Engineer: The target is a bacterial toxin, with this sequence: MNIVFDELKNRKLKKERNVTFEMVIEKMAKGEILLDFEHPNKEKYPNQRIMVIELNGYPCCVPYIQTNDEIVLKTIFPDRRFKKLLKKGDKP

The starting nanobody, numbered sequentially, is: QVQLQESGGGLVQPGGSLRLSCAASGTTIGSNVMGWYRQAPGKERELVASIFGLNFTVYAESVEGRFTISRDNVKNTLYLQMNSLKPEDTAMYYCRDRGSGSWGQGTQVTVSS

A model of the two together, with the target as the first chain:
Amino acid sequence: MNIVFDELKNRKLKKERNVTFEMVIEKMAKGEILLDFEHPNKEKYPNQRIMVIELNGYPCCVPYIQTNDEIVLKTIFPDRRFKKLLKKGDKP
Amino acid sequence: QVQLQESGGGLVQPGGSLRLSCAASGTTIGSNVMGWYRQAPGKERELVASIFGLNFTVYAESVEGRFTISRDNVKNTLYLQMNSLKPEDTAMYYCRDRGSGSWGQGTQVTVSS
């Protein structure tokens, strides 16, 4: 399974938002995904999913497309609606 | 109300196999991030395996190649196939649905030397 992304978009994300797709990949490899769901606008984005991860102490949404042999990361944006997921609580 | 019920634990010899099940109600297993976690006495709970997206799977380094996470969306059940078990796999195993934040009550796995 290859994880790919647009290098120009990645540089823009680093400059403008202090996040990178490499940071997302590290979270994925560690299984540190907070949520994963289908994009709610299926008409505009019929094959996209969104994962939610913590980056720099803040919840970020990462839209992506998964094919048979690739995951394509599209962008990264902060989303305050998911702040509750950053509480501790992985303990039963 | 979300409920997760683990089963399939037990006592097994080193090199043996077990299959854990997590039956879910009040949530849809295929719709979010699901995972298996374990906690040995005196240690912190650690992620064992997680599944999300279209069967994207992640494993702790200590179990990779030996354990397999899977799900059956028809039965709304998450599985953990554990092969080549070692004494260090001894722990209470928990199922988690990250969408609801719910945990199961756990099932004990004991690998006796």

Analyst: Every structure and binding effect here is computed rather than measured.

Engineer: Is G99S, in the binder's CDR3, an upgrade?

Analyst: No, it's a predicted sideways move. Serine, like glycine, only grazes target L35. Binder N32 loses its hydrogen bond to target D36's backbone, at no apparent cost.

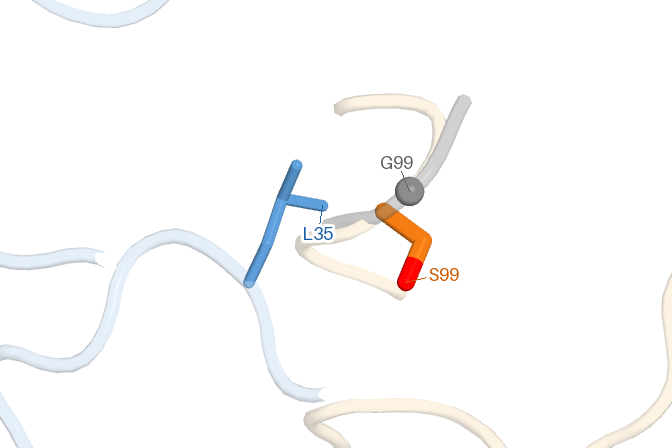
G99S beside target L35, with old side chains gray, new ones orange and target residues blue. Each close-up shows one of several predicted models, with close polar atoms joined by dashes; the text counts only contacts that most of the models share.

Engineer: Is binding preserved, improved or reduced following N32Y/G53Y/F56Y?

Analyst: Greatly reduced in the prediction, with no reliable pose. In the parent sequence, CDR1's N32 and CDR2's G53 hydrogen-bond to target D36, while F56 rests against target M1, M28 and I71. The tyrosines may crowd the interface or bury a hydroxyl, but their effects can't be separated.

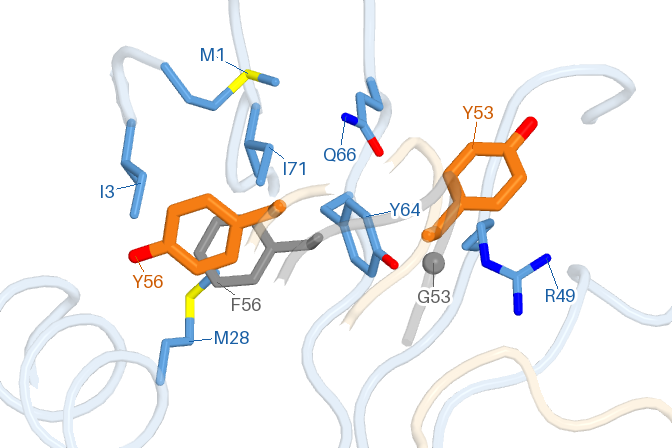
F56Y and G53Y near target M1, M28, R49, Y64 and I71.

Engineer: True or false: V58R strengthens binding.

Analyst: False; predicted binding gets far weaker, and no convincing complex forms. This CDR2 valine lies against target A29, K30 and G31. A long, charged side chain may fit that surface poorly.

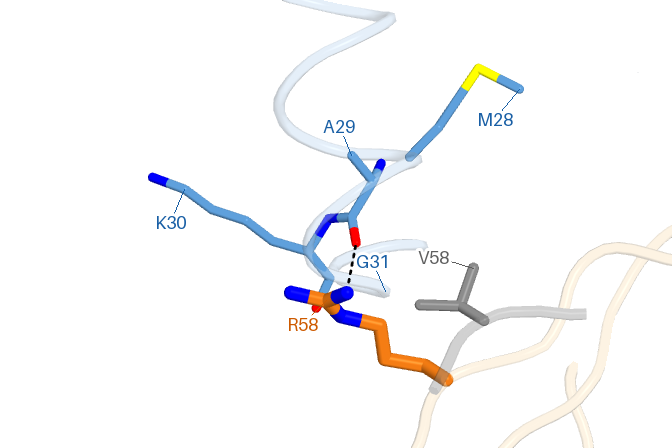
V58R beside target M28, A29, K30 and G31.

Engineer: Does the G53M variant lose or gain affinity?

Analyst: Neither, as modelled. The pose shifts, and position 53 trades its bond to target D36 for packing on R49 and a backbone hydrogen bond to Q66. Framework Y37 and L47 gain contacts with target G31 and K30 respectively, while binder N32 and V33 lose some. The exchanges seem to cancel.

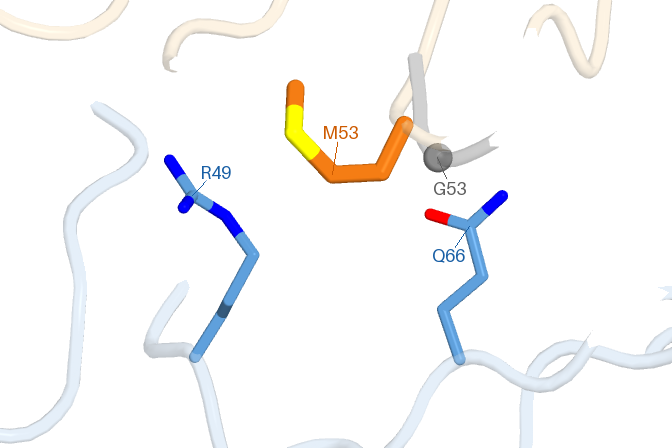
G53M near target R49 and Q66, with the old binder laid onto the new pose.

Engineer: Predict the effect of V58D on complex formation.

Analyst: It's predicted to be strongly disfavoured, leaving the placement uncertain. Although target K30 is nearby, a carboxylate seems a poor substitute for valine's nonpolar contact, perhaps because it must shed water.

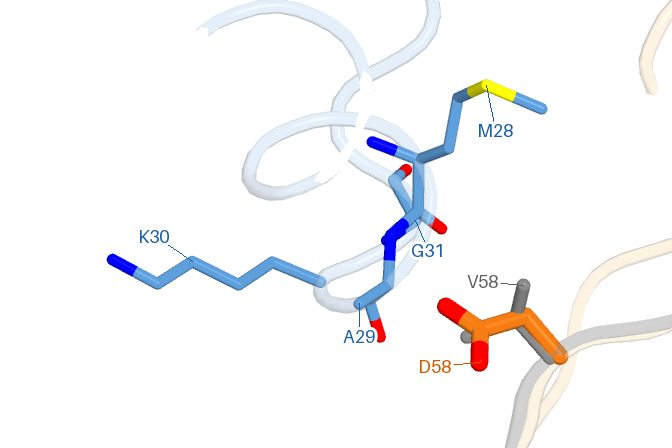
V58D laid onto the earlier pose, near target A29, K30 and G31.

Engineer: Is V33L/F56P/G99I an upgrade over the parent sequence?

Analyst: No, it's a large predicted downgrade, without a dependable pose. CDR1's V33 sits against target I33, L35 and D36, and G99 skims L35, so larger residues may not fit. Proline also removes F56's ring and constrains the backbone. Any of these could be responsible.

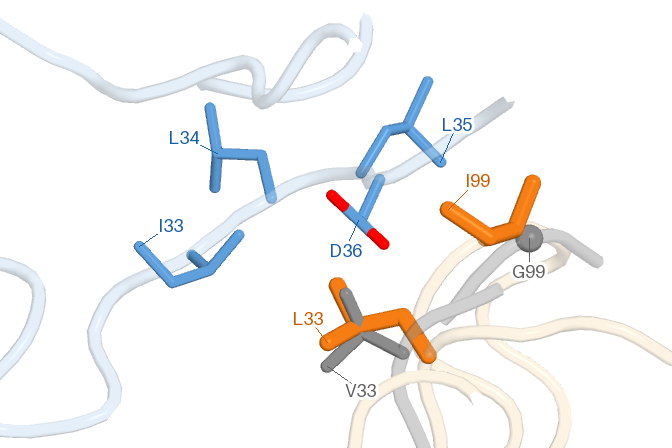
V33L and G99I laid onto the earlier pose, along target I33 to D36.

Engineer: Does V33N preserve, improve or reduce binding?

Analyst: It sharply reduces predicted binding, and the nanobody finds no clear position. A polar amide probably can't replace valine against the hydrophobic side chains of target I33 and L35.

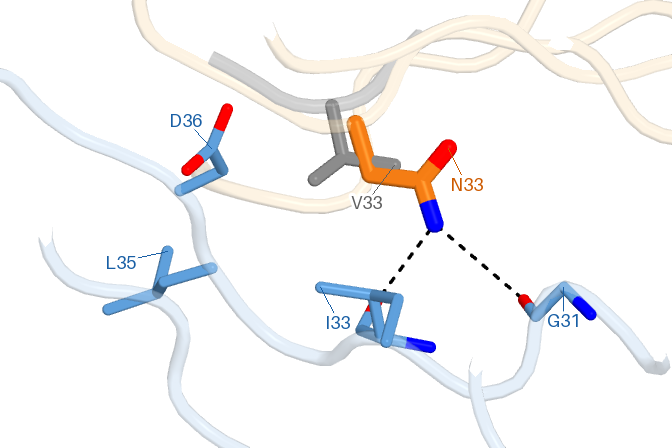
V33N near target G31, I33, L35 and D36.

Engineer: True or false: V58L strengthens binding.

Analyst: False; computed binding is much weaker, with no trustworthy pose. Leucine is nonpolar like valine, so charge alone can't explain this position. Shape may matter against target A29 to G31.

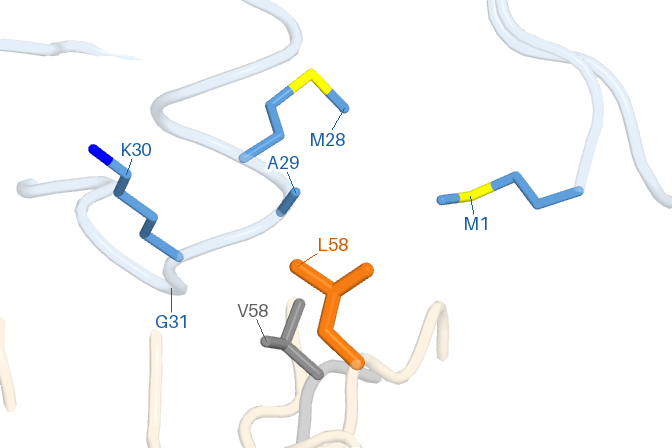
V58L near target M1 and M28 to G31.

Engineer: Does L54R, in CDR2, lose or gain affinity?

Analyst: It gains predicted affinity and becomes the parent sequence. Both residues pack against target Q66 and hydrogen-bond to it through their backbone, so the contacts don't explain the gain. Arginine may simply suit these polar surroundings.

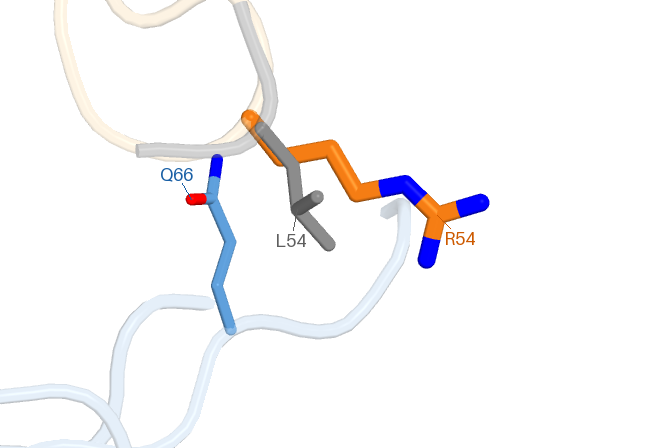
L54R beside target Q66.

Engineer: What does S31A/F52D/R98S do to complex formation?

Analyst: It's heavily disfavoured in the prediction, with no settled pose. CDR1's S31 only brushes target D36, but CDR2's F52 packs on target I33 and D36, where another acid could be repelled. CDR3's R98 contacts target I33 and L34 and forms a salt bridge with D90. No single mutation can be blamed.

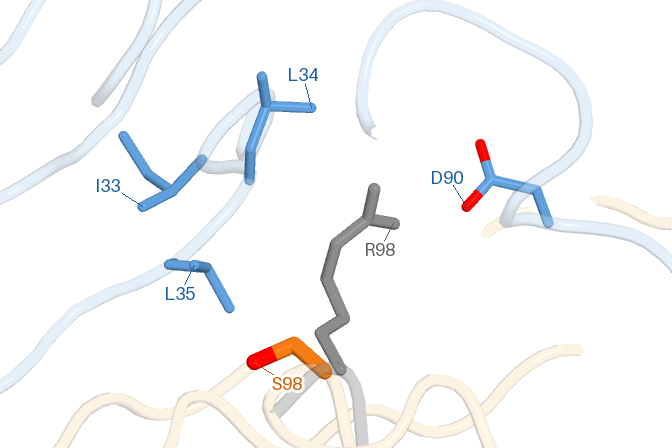
R98S laid onto the earlier pose, near target I33, L34, L35 and D90.

Engineer: Is G30D/R54S/R96K an upgrade?

Analyst: No, it's a predicted downgrade. CDR1's new aspartate just reaches target R49, and CDR3's lysine keeps arginine's bonds to target G89 and D90. Serine retains the backbone bond to target Q66 but loses the packing, a plausible cost that isn't isolated here.

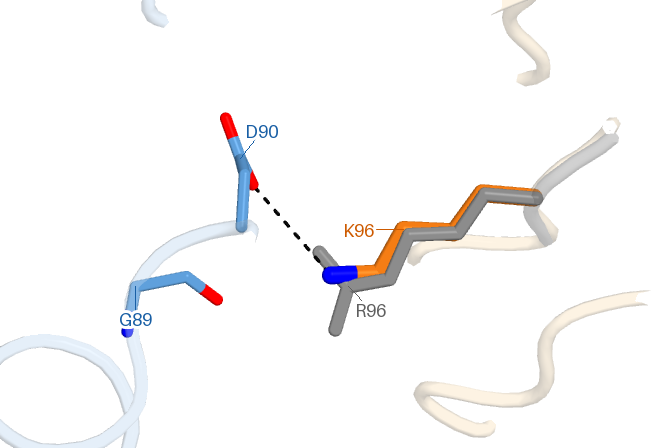
R96K beside target G89 and D90.

Engineer: Is binding preserved, improved or reduced following V58F?

Analyst: Improved, as computed, so it joins L54R in the parent sequence. The ring covers target K30 and G31, as valine does. Binder R54 gains a hydrogen bond to target N68, R98 swaps its D90 salt bridge for a bond to that residue's backbone, and both V33 and R98 lose contacts with target I33. A flat ring may fit where leucine and charged residues don't, though those variants lack L54R.

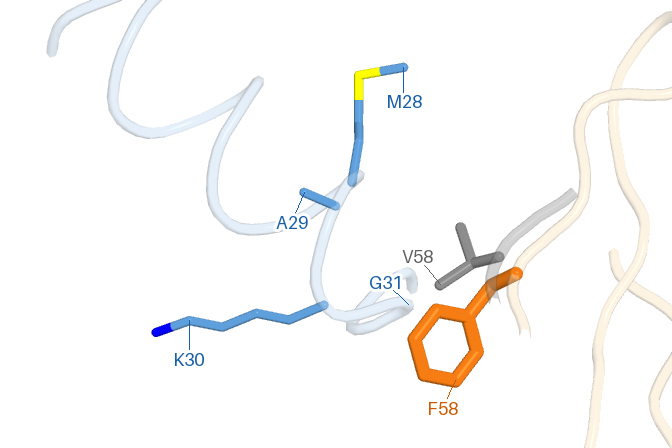
V58F beside target M28, A29, K30 and G31.

Engineer: True or false: N32H/F52E/R98Y strengthens binding.

Analyst: False; modelled binding drops steeply, and the pose is unresolved. The parent's N32 bonds to target D36's backbone, F52 packs on target I33 and D36, and R98 bonds to target L34 and D90. An acid at 52 is again suspect, but it comes with other changes.

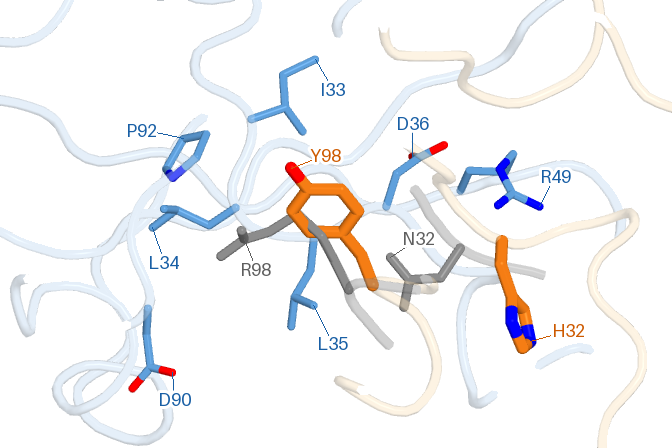
R98Y and N32H laid onto the earlier pose, near target L34, D36, R49 and D90.

Engineer: Does R98Y alone lose or gain affinity?

Analyst: Neither, by prediction. Tyrosine gives up arginine's bonds to the backbone of target L34 and D90, only skimming I33 to L35, and binder R54 loses its bond to target N68. Those bonds appear dispensable, which points to N32H, F52E or the combination in the previous round.

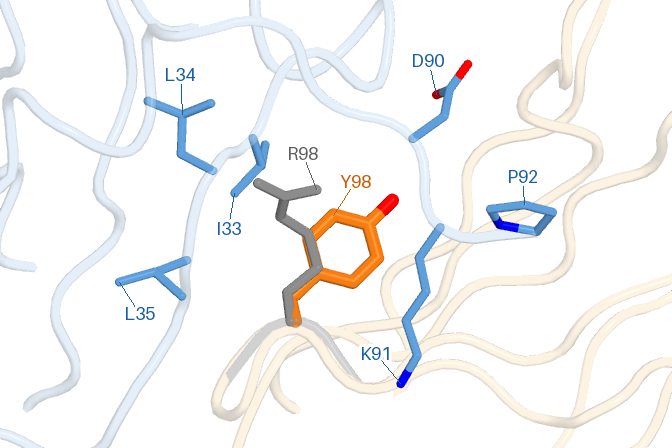
R98Y near target I33 to L35 and D90 to P92.

Engineer: Predict the effect of G53L/R98Y/G99S on complex formation.

Analyst: It's predicted to be strongly favoured, and all three carry forward. The pose shifts. L53 packs against target R49 and Q66, which glycine hardly reaches. Y98 moves from arginine's partners onto target I33 and D36, and both Y98 and S99 form backbone-to-backbone hydrogen bonds with D36. Framework Y37 and L47 gain contacts with target G31 and K30, while binder N32, V33 and F52 each lose one. R98Y and G99S are each neutral alone, the latter on an earlier parent, so they may need this new pose. G53L is never isolated.

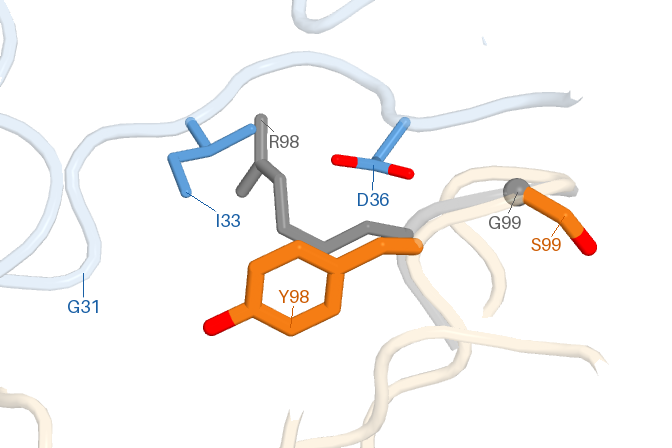
R98Y and G99S near target G31, I33 and D36, with the old binder laid onto the new pose.

Engineer: Is Y98D an upgrade over this parent sequence?

Analyst: No, it's a major predicted downgrade, with no credible pose. Aspartate removes the ring lying on target I33 and D36 and probably puts like charges together. Both arginine and tyrosine avoid that repulsion and offer more packing surface.

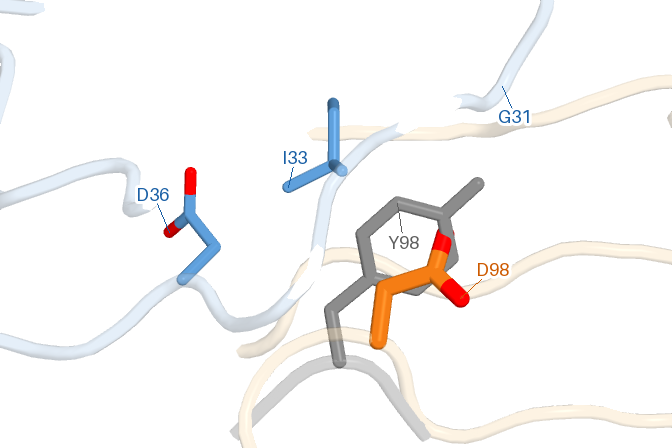
Y98D laid onto the earlier pose, near target G31, I33 and D36.

Engineer: Does L53F preserve, improve or reduce binding?

Analyst: Predicted binding is preserved, and leucine stays. Phenylalanine keeps the packing on target Q66 but not on R49, suggesting some latitude in side-chain shape here.

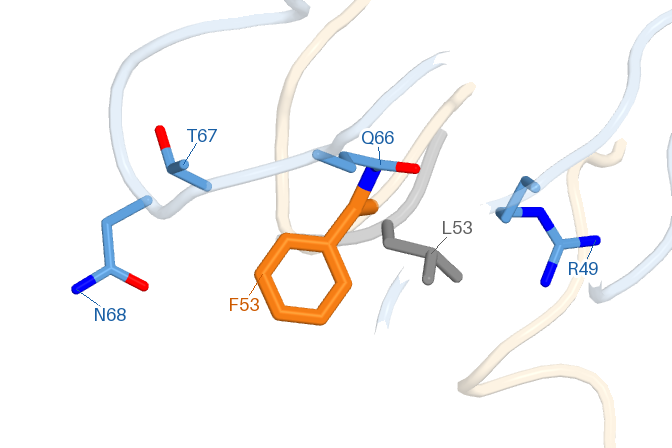
L53F near target R49, Q66, T67 and N68.

Engineer: True or false: S102R, in CDR3, strengthens binding.

Analyst: False; computed binding is essentially unchanged, so serine stays. Neither residue makes lasting contact with the target, which likely leaves the added charge without a partner.

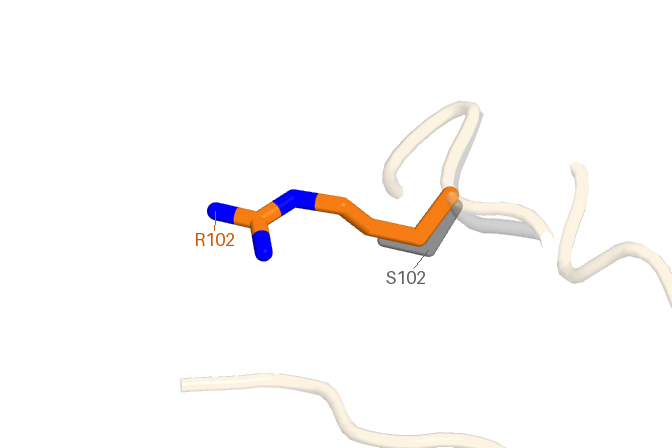
S102R, with no target residue close enough to draw.

Engineer: Which design comes out best?

Analyst: The one carrying G53L/L54R/V58F/R98Y/G99S, predicted to bind far better than the start, with a confidently modelled interface: QVQLQESGGGLVQPGGSLRLSCAASGTTIGSNVMGWYRQAPGKERELVASIFLRNFTFYAESVEGRFTISRDNVKNTLYLQMNSLKPEDTAMYYCRDYSSGSWGQGTQVTVSS

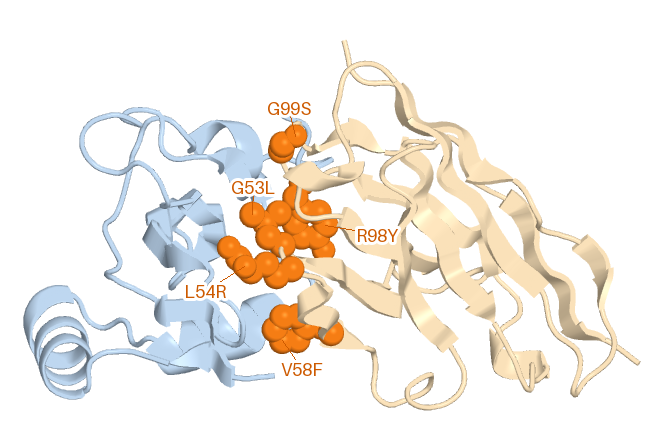
The final complex, with the target pale blue, the binder pale orange and side chains that differ from the start as orange spheres.

Engineer: What does this target want from a binder?

Analyst: The predictions favour an aromatic CDR2 face. In the final pose, binder F52 meets target M28, Y64 and I71, F56 covers target M1 to I3 and I71, and F58 meets target I3, M28 and A29. Beside them, leucine or phenylalanine at 53 and arginine at 54 pack around target Q66, with the arginine bonding to N68.

In CDR3, they favour Y98 against target I33 and backbone pairing of Y98 and S99 with target D36, alongside L53. Binder R96 bonds to the backbone of target I33 and L34, V33 rests on target D36, and framework Y37 and L47 hold the target's K30–G31 turn.

Avoid aspartate at binder position 98, asparagine at 33, and arginine, aspartate or leucine at 58. Acids at 52 and replacements for F56 also look risky, though that evidence comes only from combined mutations.